A binder for this winged helix-turn-helix domain-containing protein from Hyphomicrobiales must cover a surface of mixed chemistry. Helices and adjoining loops set hydrophobic side chains among charged ones, and the problem is to bury the former without stranding the latter. All structures and binding effects here are computed, not measured, and may be mistaken.

The target sequence is: MSNPRVAVDLPTNTVRIGEMSVQTTPTVAELIHCLAADAPQPVALDLLIARLAGWRKPMEAVTLRSHITAARKTIGPLGAEIVNIRAKGWYLKVPA

The starting binder is a nanobody (VHH): QVQLVESGGGLVQAGGSLRLSCAASGAFSSLEVMTWFRQAPGKEREFVAAVNRSGRYTTYLPSVKGRFTISRDNAKNTVYLQMSSLKPEDTAVYYCGGLRRSPYYGSTYYFYWGQGTQVTVSS

A model of the two together, with the target as the first chain:
Amino acid sequence: MSNPRVAVDLPTNTVRIGEMSVQTTPTVAELIHCLAADAPQPVALDLLIARLAGWRKPMEAVTLRSHITAARKTIGPLGAEIVNIRAKGWYLKVPA
Amino acid sequence: QVQLVESGGGLVQAGGSLRLSCAASGAFSSLEVMTWFRQAPGKEREFVAAVNRSGRYTTYLPSVKGRFTISRDNAKNTVYLQMSSLKPEDTAVYYCGGLRRSPYYGSTYYFYWGQGTQVTVSS
């Protein structure tokens, strides 16, 4: 089940956590949308790449990790974290 | 080299069900993740569902979670999307996709696409 305190509007690439929001890039918005949908279950690397790659050209694991870094920068001011669980992937953690 | 061919699309009334199939030829076993995407007229393509190689881990677009089920039959080189409680907003061309990891270039990932199958949900 998705966390009701998190909303991602993909047409505007806007992420809302509680009463705060931020616009970001399409890729980062999609990444956060994916993590929010499955939270607190981690999403594995290859599944994130599959979701983000869509129509896009080949993607390297380092590129995905760069998107994770950008996502952390985007939502950190809103009080959220992206937590890595070794061997399982990442999940979105939002403030209580 | 992998070829993906979707089938099972059609016209269905709202509230109805439909099962999409995606047959793979070539190196299906090299596909780490199988996916479904969809594209409605005038909109960007959107992710629908993915399943890993074992079939045990799945992830979904939130608006279809609980209504759609992706599954993978590795013995038949086939991926399915079982759609239920269909709504007019599910109307789109549905594309099967497959993700292959290249062992020669680290974790570089390549994506293969099918031609798509039309799903139309009438009110």

Numbering runs sequentially along each chain, not by an antibody scheme. Substitutions are always in the binder. Each candidate is made from and compared with the incumbent, the best design so far, which is initially the starting nanobody.

What does L99F/F111L do in CDR3? The candidate ranks worse and is set aside. Binder L99 lies against target D46, I49 and A50, and binder F111 against target A50 and A53. The candidate has no reliable modelled pose, so contacts cannot explain the result.

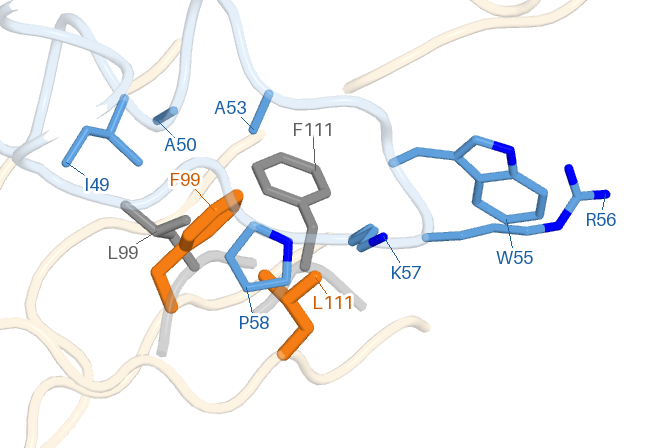
L99F and F111L are shown near target I49, A50, A53 and P58, with old side chains gray, new ones orange and target residues blue. Dashes in these pictures mark polar contacts in a single prediction; a bond that most other predictions lack is treated as absent in the text.

How does Y57Q/S107D fare? Predicted affinity rises, making this the incumbent. In CDR2, glutamine gives up the tyrosine's hydrogen bonds to target D38 and the P42 backbone, and only grazes target A44 and L47. In CDR3, aspartate keeps the backbone hydrogen bond to target A61, while binder Y109 gains packing on target L45. The contacts do not clearly account for the gain.

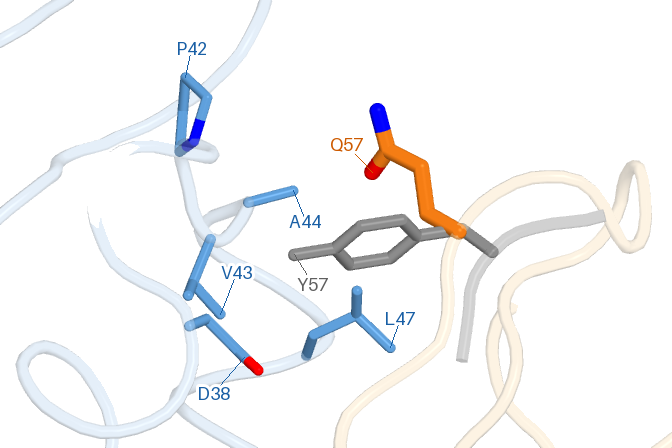
Y57Q is shown with target D38, P42, A44 and L47.

What follows from G106K/Y109D/Y110K/F111L? Predicted affinity is lower, and the incumbent stays. Binder Y109 had packed on target L45 and I49 and hydrogen-bonded to the M59 backbone, whereas aspartate meets only target P58. Binder K106 finds no steady partner, K110 has little hold on target P58, and L111 moves from the helix to target K57 and P58. Uncovering the hydrophobic helix face is a plausible cost.

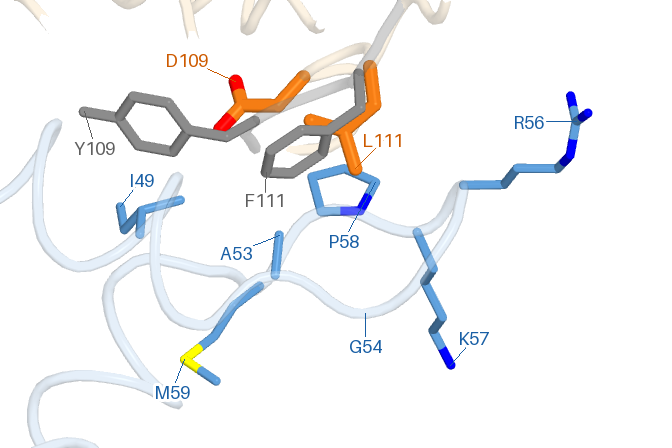
Y109D and F111L are shown with target I49, A53, K57, P58 and M59.

Where does D107W/F111V land? It ranks worse and is dropped. Tryptophan keeps the backbone bond to target A61 but adds no packing for its bulk. Valine only brushes target A53 and K57, where phenylalanine had covered I49, A50 and A53. Binder L99 also leaves target D46, and binder Y109 leaves target L45, suggesting a looser CDR3.

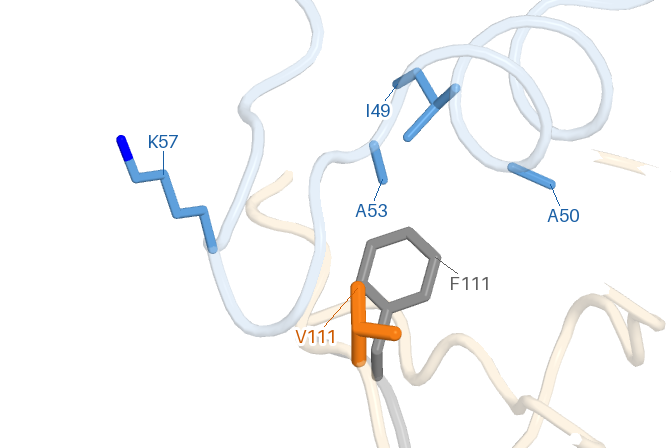
F111V is shown with target I49, A50, A53 and K57.

What is the effect of E32V/Q57S/S102D/F111M? Predicted affinity is higher, and all four substitutions pass into the new incumbent. Valine in CDR1 removes a negative charge beside target D46, which may relieve repulsion. Binder S57 skims target L47, D102 has no steady contact, and M111 rests lightly on target A50, A53 and G54. In the framework, F37 regains target R51 and P62 regains target A37, though other contacts fade. No single change can take the credit.

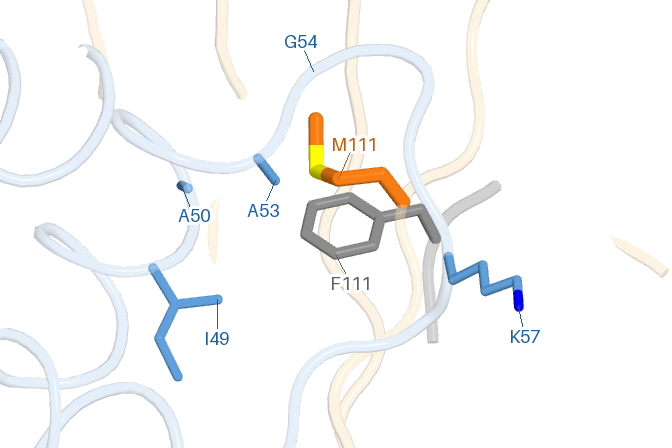
F111M is shown with target I49, A50, A53 and G54.

How does S57P/G106P/Y110G compare? Predicted affinity falls, so the incumbent holds. Neither proline makes steady contact, and glycine removes the ring that lay on target P58. The pose shifts: binder R56 gains a salt bridge to target D38, but framework contacts with target R51 and A37 are lost. Altered loop geometry may be responsible, since proline restricts a backbone and glycine frees it.

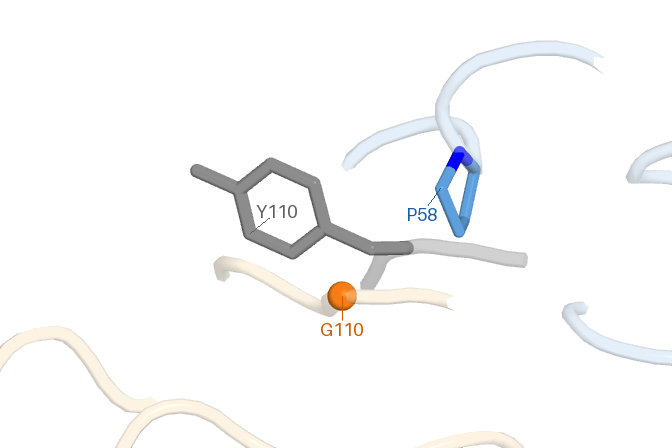
Y110G is shown with target P58.

What comes of A50L/S57I/Y105K/D107N? This candidate ranks far worse and is discarded. The binder's new L50 packs on target L47, I57 still only grazes it, K105 has no steady partner, and N107 keeps the contacts with target A61. The visible damage is in the framework, where P62 and K65 lose target A37 and K65 loses its salt bridge to target D38. Added CDR2 bulk may displace that edge.

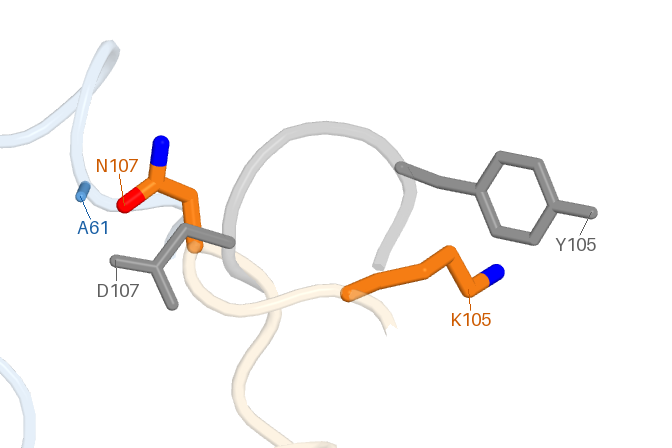
D107N and Y105K are shown with target A61.

What happens with V33I/L99R/D107Y/Y109S? Predicted affinity falls sharply, leaving the incumbent in place. Binder V33 had fitted against target D46, L47 and A50, but isoleucine retains only D46. Binder R99 leaves the helix to hydrogen-bond with the backbone of target G54 and K57. Binder Y107 reaches target I49 but loses A61, and S109 surrenders the tyrosine's broad packing. The pose shifts, probably because polar groups have replaced central hydrophobic ones.

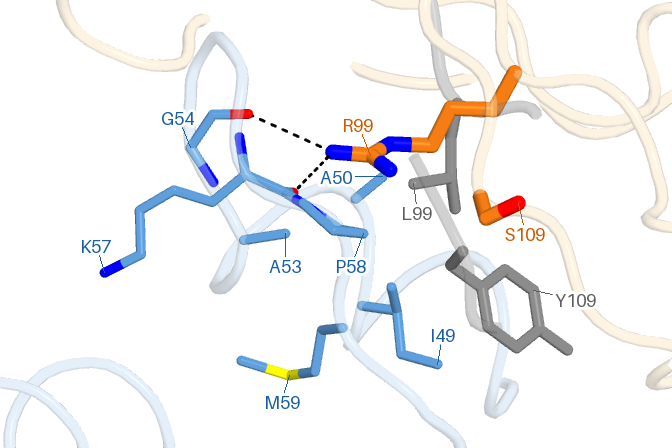
L99R and Y109S are shown with target I49, A50, G54, K57 and P58.

What does the pair L99F/Y110W bring? Predicted affinity is lower, and neither is kept. Phenylalanine sits on target A50 and A53, abandoning the leucine's contacts with D46 and I49, while tryptophan has no steady hold on target P58. Binder R101 gains a salt bridge to target D46, but the larger rings seem to fit less well.

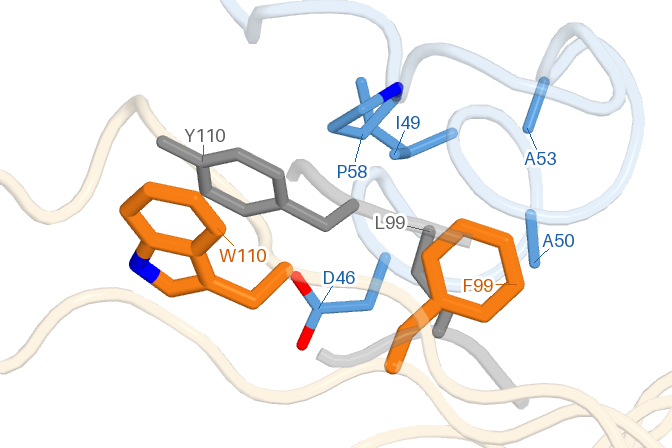
L99F and Y110W are shown with target D46, I49, A50, A53 and P58.

Where does T35I/L99M/Y109F stand? It ranks about the same, so the incumbent remains. Binder I35 packs on target A50, and flexible M99 keeps the leucine's partners while adding target P58. Binder F109 holds target I49 and reaches P58, but loses L45, D46, A61 and the M59 backbone bond. Gains and losses may simply cancel.

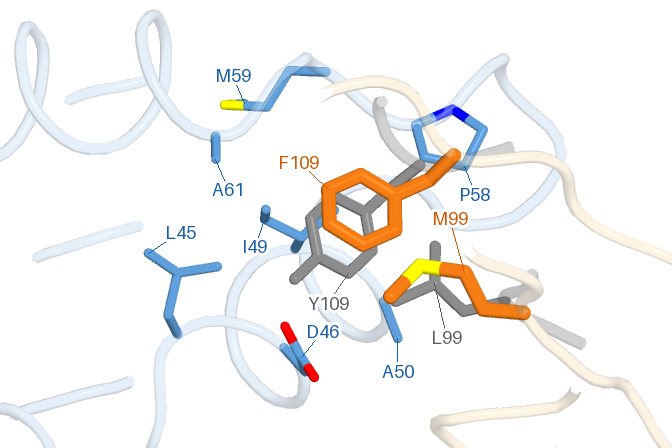
Y109F and L99M are shown with target L45, D46, I49, A50, P58 and M59.

How does the model respond to V33E/D107S? Predicted affinity is much lower, and the pair is rejected. Glutamate loses target A50 and puts a carboxylate against target D46 and L47, a likely mismatch with both an acid and a hydrophobe. Serine no longer holds target A61, and some framework contacts with target A37 and W55 disappear.

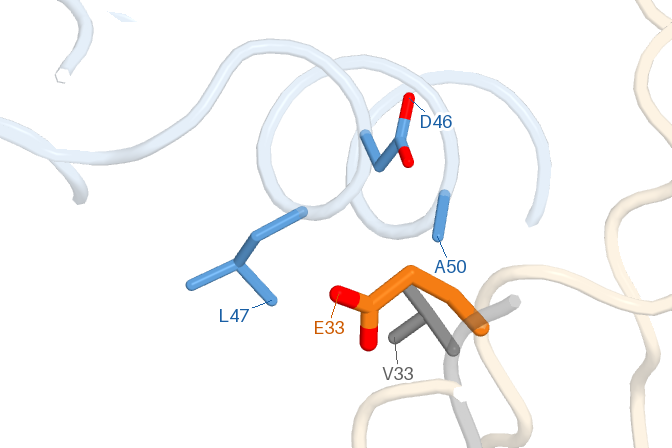
V33E is shown with target D46, L47 and A50.

What results from V33A/Y105D/D107S/M111F? The candidate ranks far worse and goes no further. Alanine scarcely reaches the valine's partners, target D46, L47 and A50, and binder D105 brings a like charge near target E60. Binder S107 keeps its backbone bond to target A61 but not its packing. Phenylalanine's firmer contact with target A50 and G54 apparently cannot compensate.

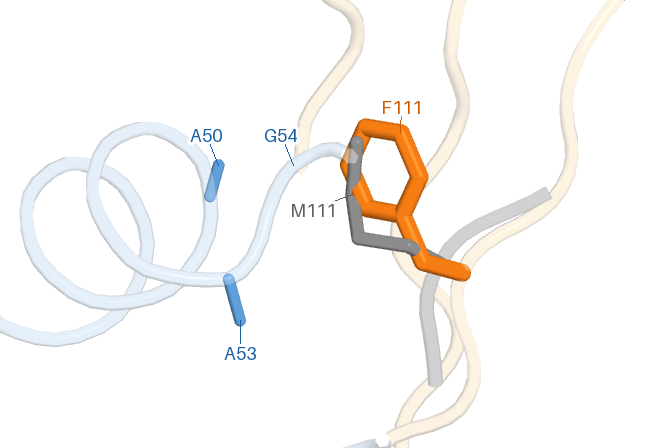
M111F is shown with target A50, A53 and G54.

What does T59S/G106R/D107Y/Y109F change? Predicted affinity falls steeply, and the incumbent is unchanged. In CDR2, serine keeps the hydrogen bond to target D38 but loses the one to R51. Neither binder R106 nor Y107 makes steady contact, and F109 retains only target I49. The backbone bonds to target M59 and A61 are both gone, which probably leaves CDR3 poorly anchored.

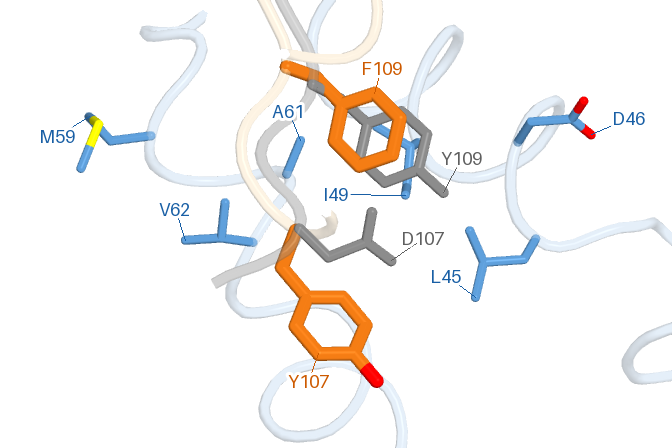
Y109F and D107Y are shown with target L45, D46, I49, M59 and A61.

How does L99P/Y105H/T108V/Y109F perform? It ranks far worse and is not retained. The substitutions remove the binder's leucine and tyrosine from around target I49, along with a threonine lightly touching target P58 to E60 and a tyrosine with no steady partner. Proline could distort the base of CDR3, but with no dependable pose that remains conjecture.

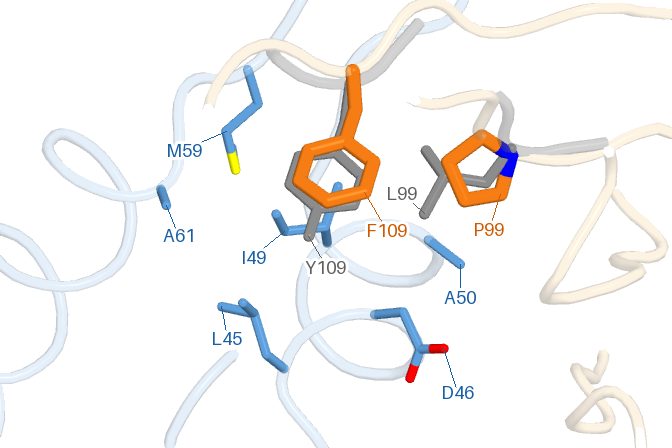
Y109F and L99P are shown with target L45, D46, I49, A50, M59 and A61.

What is the outcome of V33L/S57V? Predicted affinity is lower, so the incumbent continues. Leucine keeps target D46 and L47 but loses A50, and binder V57 has no steady contact. Binder P62 and K65 lose target A37, and the salt bridge to target D38 breaks. A longer side chain at binder position 33 may seat the helix differently.

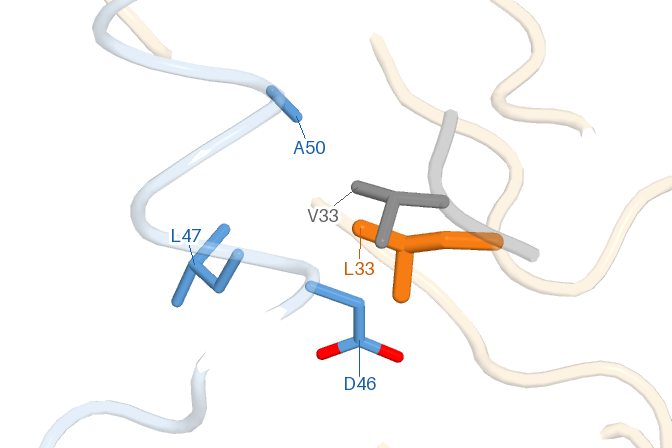
V33L is shown with target D46, L47 and A50.

How does V32E/Y105D/G106A/M111F turn out? Predicted affinity falls a long way, and the candidate is dropped. Binder E32, D105 and A106 make no steady contact, and F111 only skims target A53, R56 and P58. Some packing on target R51, W55 and A61 is lost. Extra negative charge may suit this partly acidic site poorly, though the contacts show no direct clash.

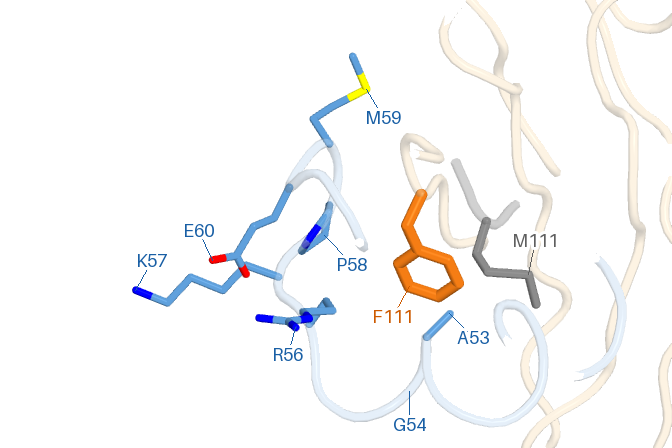
M111F is shown with target A53, G54, R56 and P58.

What does F28L/Y104S/G106R do? It ranks better and becomes the incumbent. Binder positions 28 and 104 have no steady target contact before or after. Arginine, replacing a glycine that hardly met the target, packs on target E60 and forms a salt bridge with it, and binder T108 also settles against E60. That pairing is a plausible source of the gain, though it is not tested alone. The same arginine found no partner alongside T59S/D107Y/Y109F, so it may need the neighboring loop anchored.

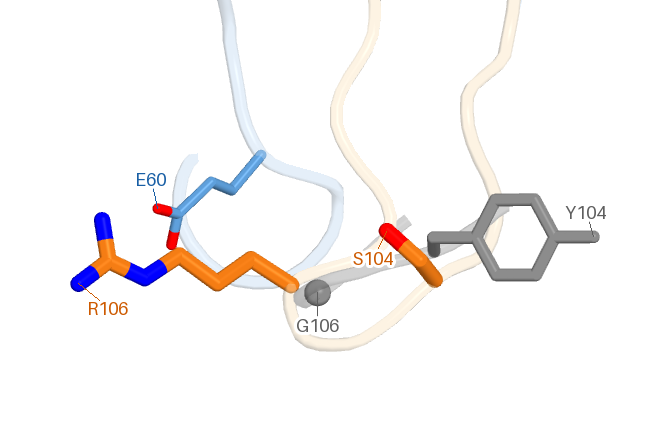
G106R and Y104S are shown with target E60.

This candidate is the best overall. It carries F28L/E32V/Y57S/S102D/Y104S/G106R/S107D/F111M, has a confidently modelled interface and ranks far better than the start.

Its sequence is: QVQLVESGGGLVQAGGSLRLSCAASGALSSLVVMTWFRQAPGKEREFVAAVNRSGRSTTYLPSVKGRFTISRDNAKNTVYLQMSSLKPEDTAVYYCGGLRRDPSYRDTYYMYWGQGTQVTVSS

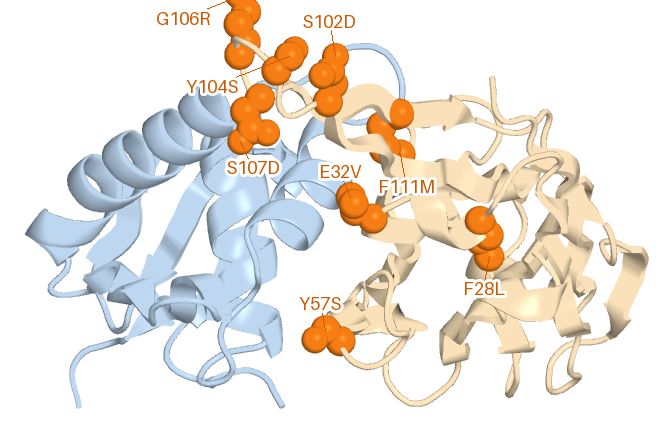
The final complex is shown with the target pale blue, the binder pale orange and side chains that differ from the start as orange spheres.

The predictions favor close-fitting hydrophobic cover for the target helix bearing D46, L47, I49 and A50. That means valine at binder position 33, leucine at 99 (methionine appears tolerable) and tyrosine at 109. CDR3 should follow the adjoining target loop, with binder Y110 on target P58, backbone bonds from binder Y109 and D107 to target M59 and A61, and arginine at binder 106 facing target E60. Around these, binder F37 and F47 cover target R51, and binder R45, Y95 and W113 meet target W55. Binder P62 rests on target H33 and A37, while the binder's T59 hydroxyl and K65 positive charge pair with target D38.

The predictions disfavor acids placed next to target D46 or E60, resizing binder V33, a ring, charge or proline at binder 99, and small polar replacements for binder Y109. Because every substitution is tested in company, these preferences are inferences, and the best supported is to add contacts at the edge while preserving the central packing and the framework's hold.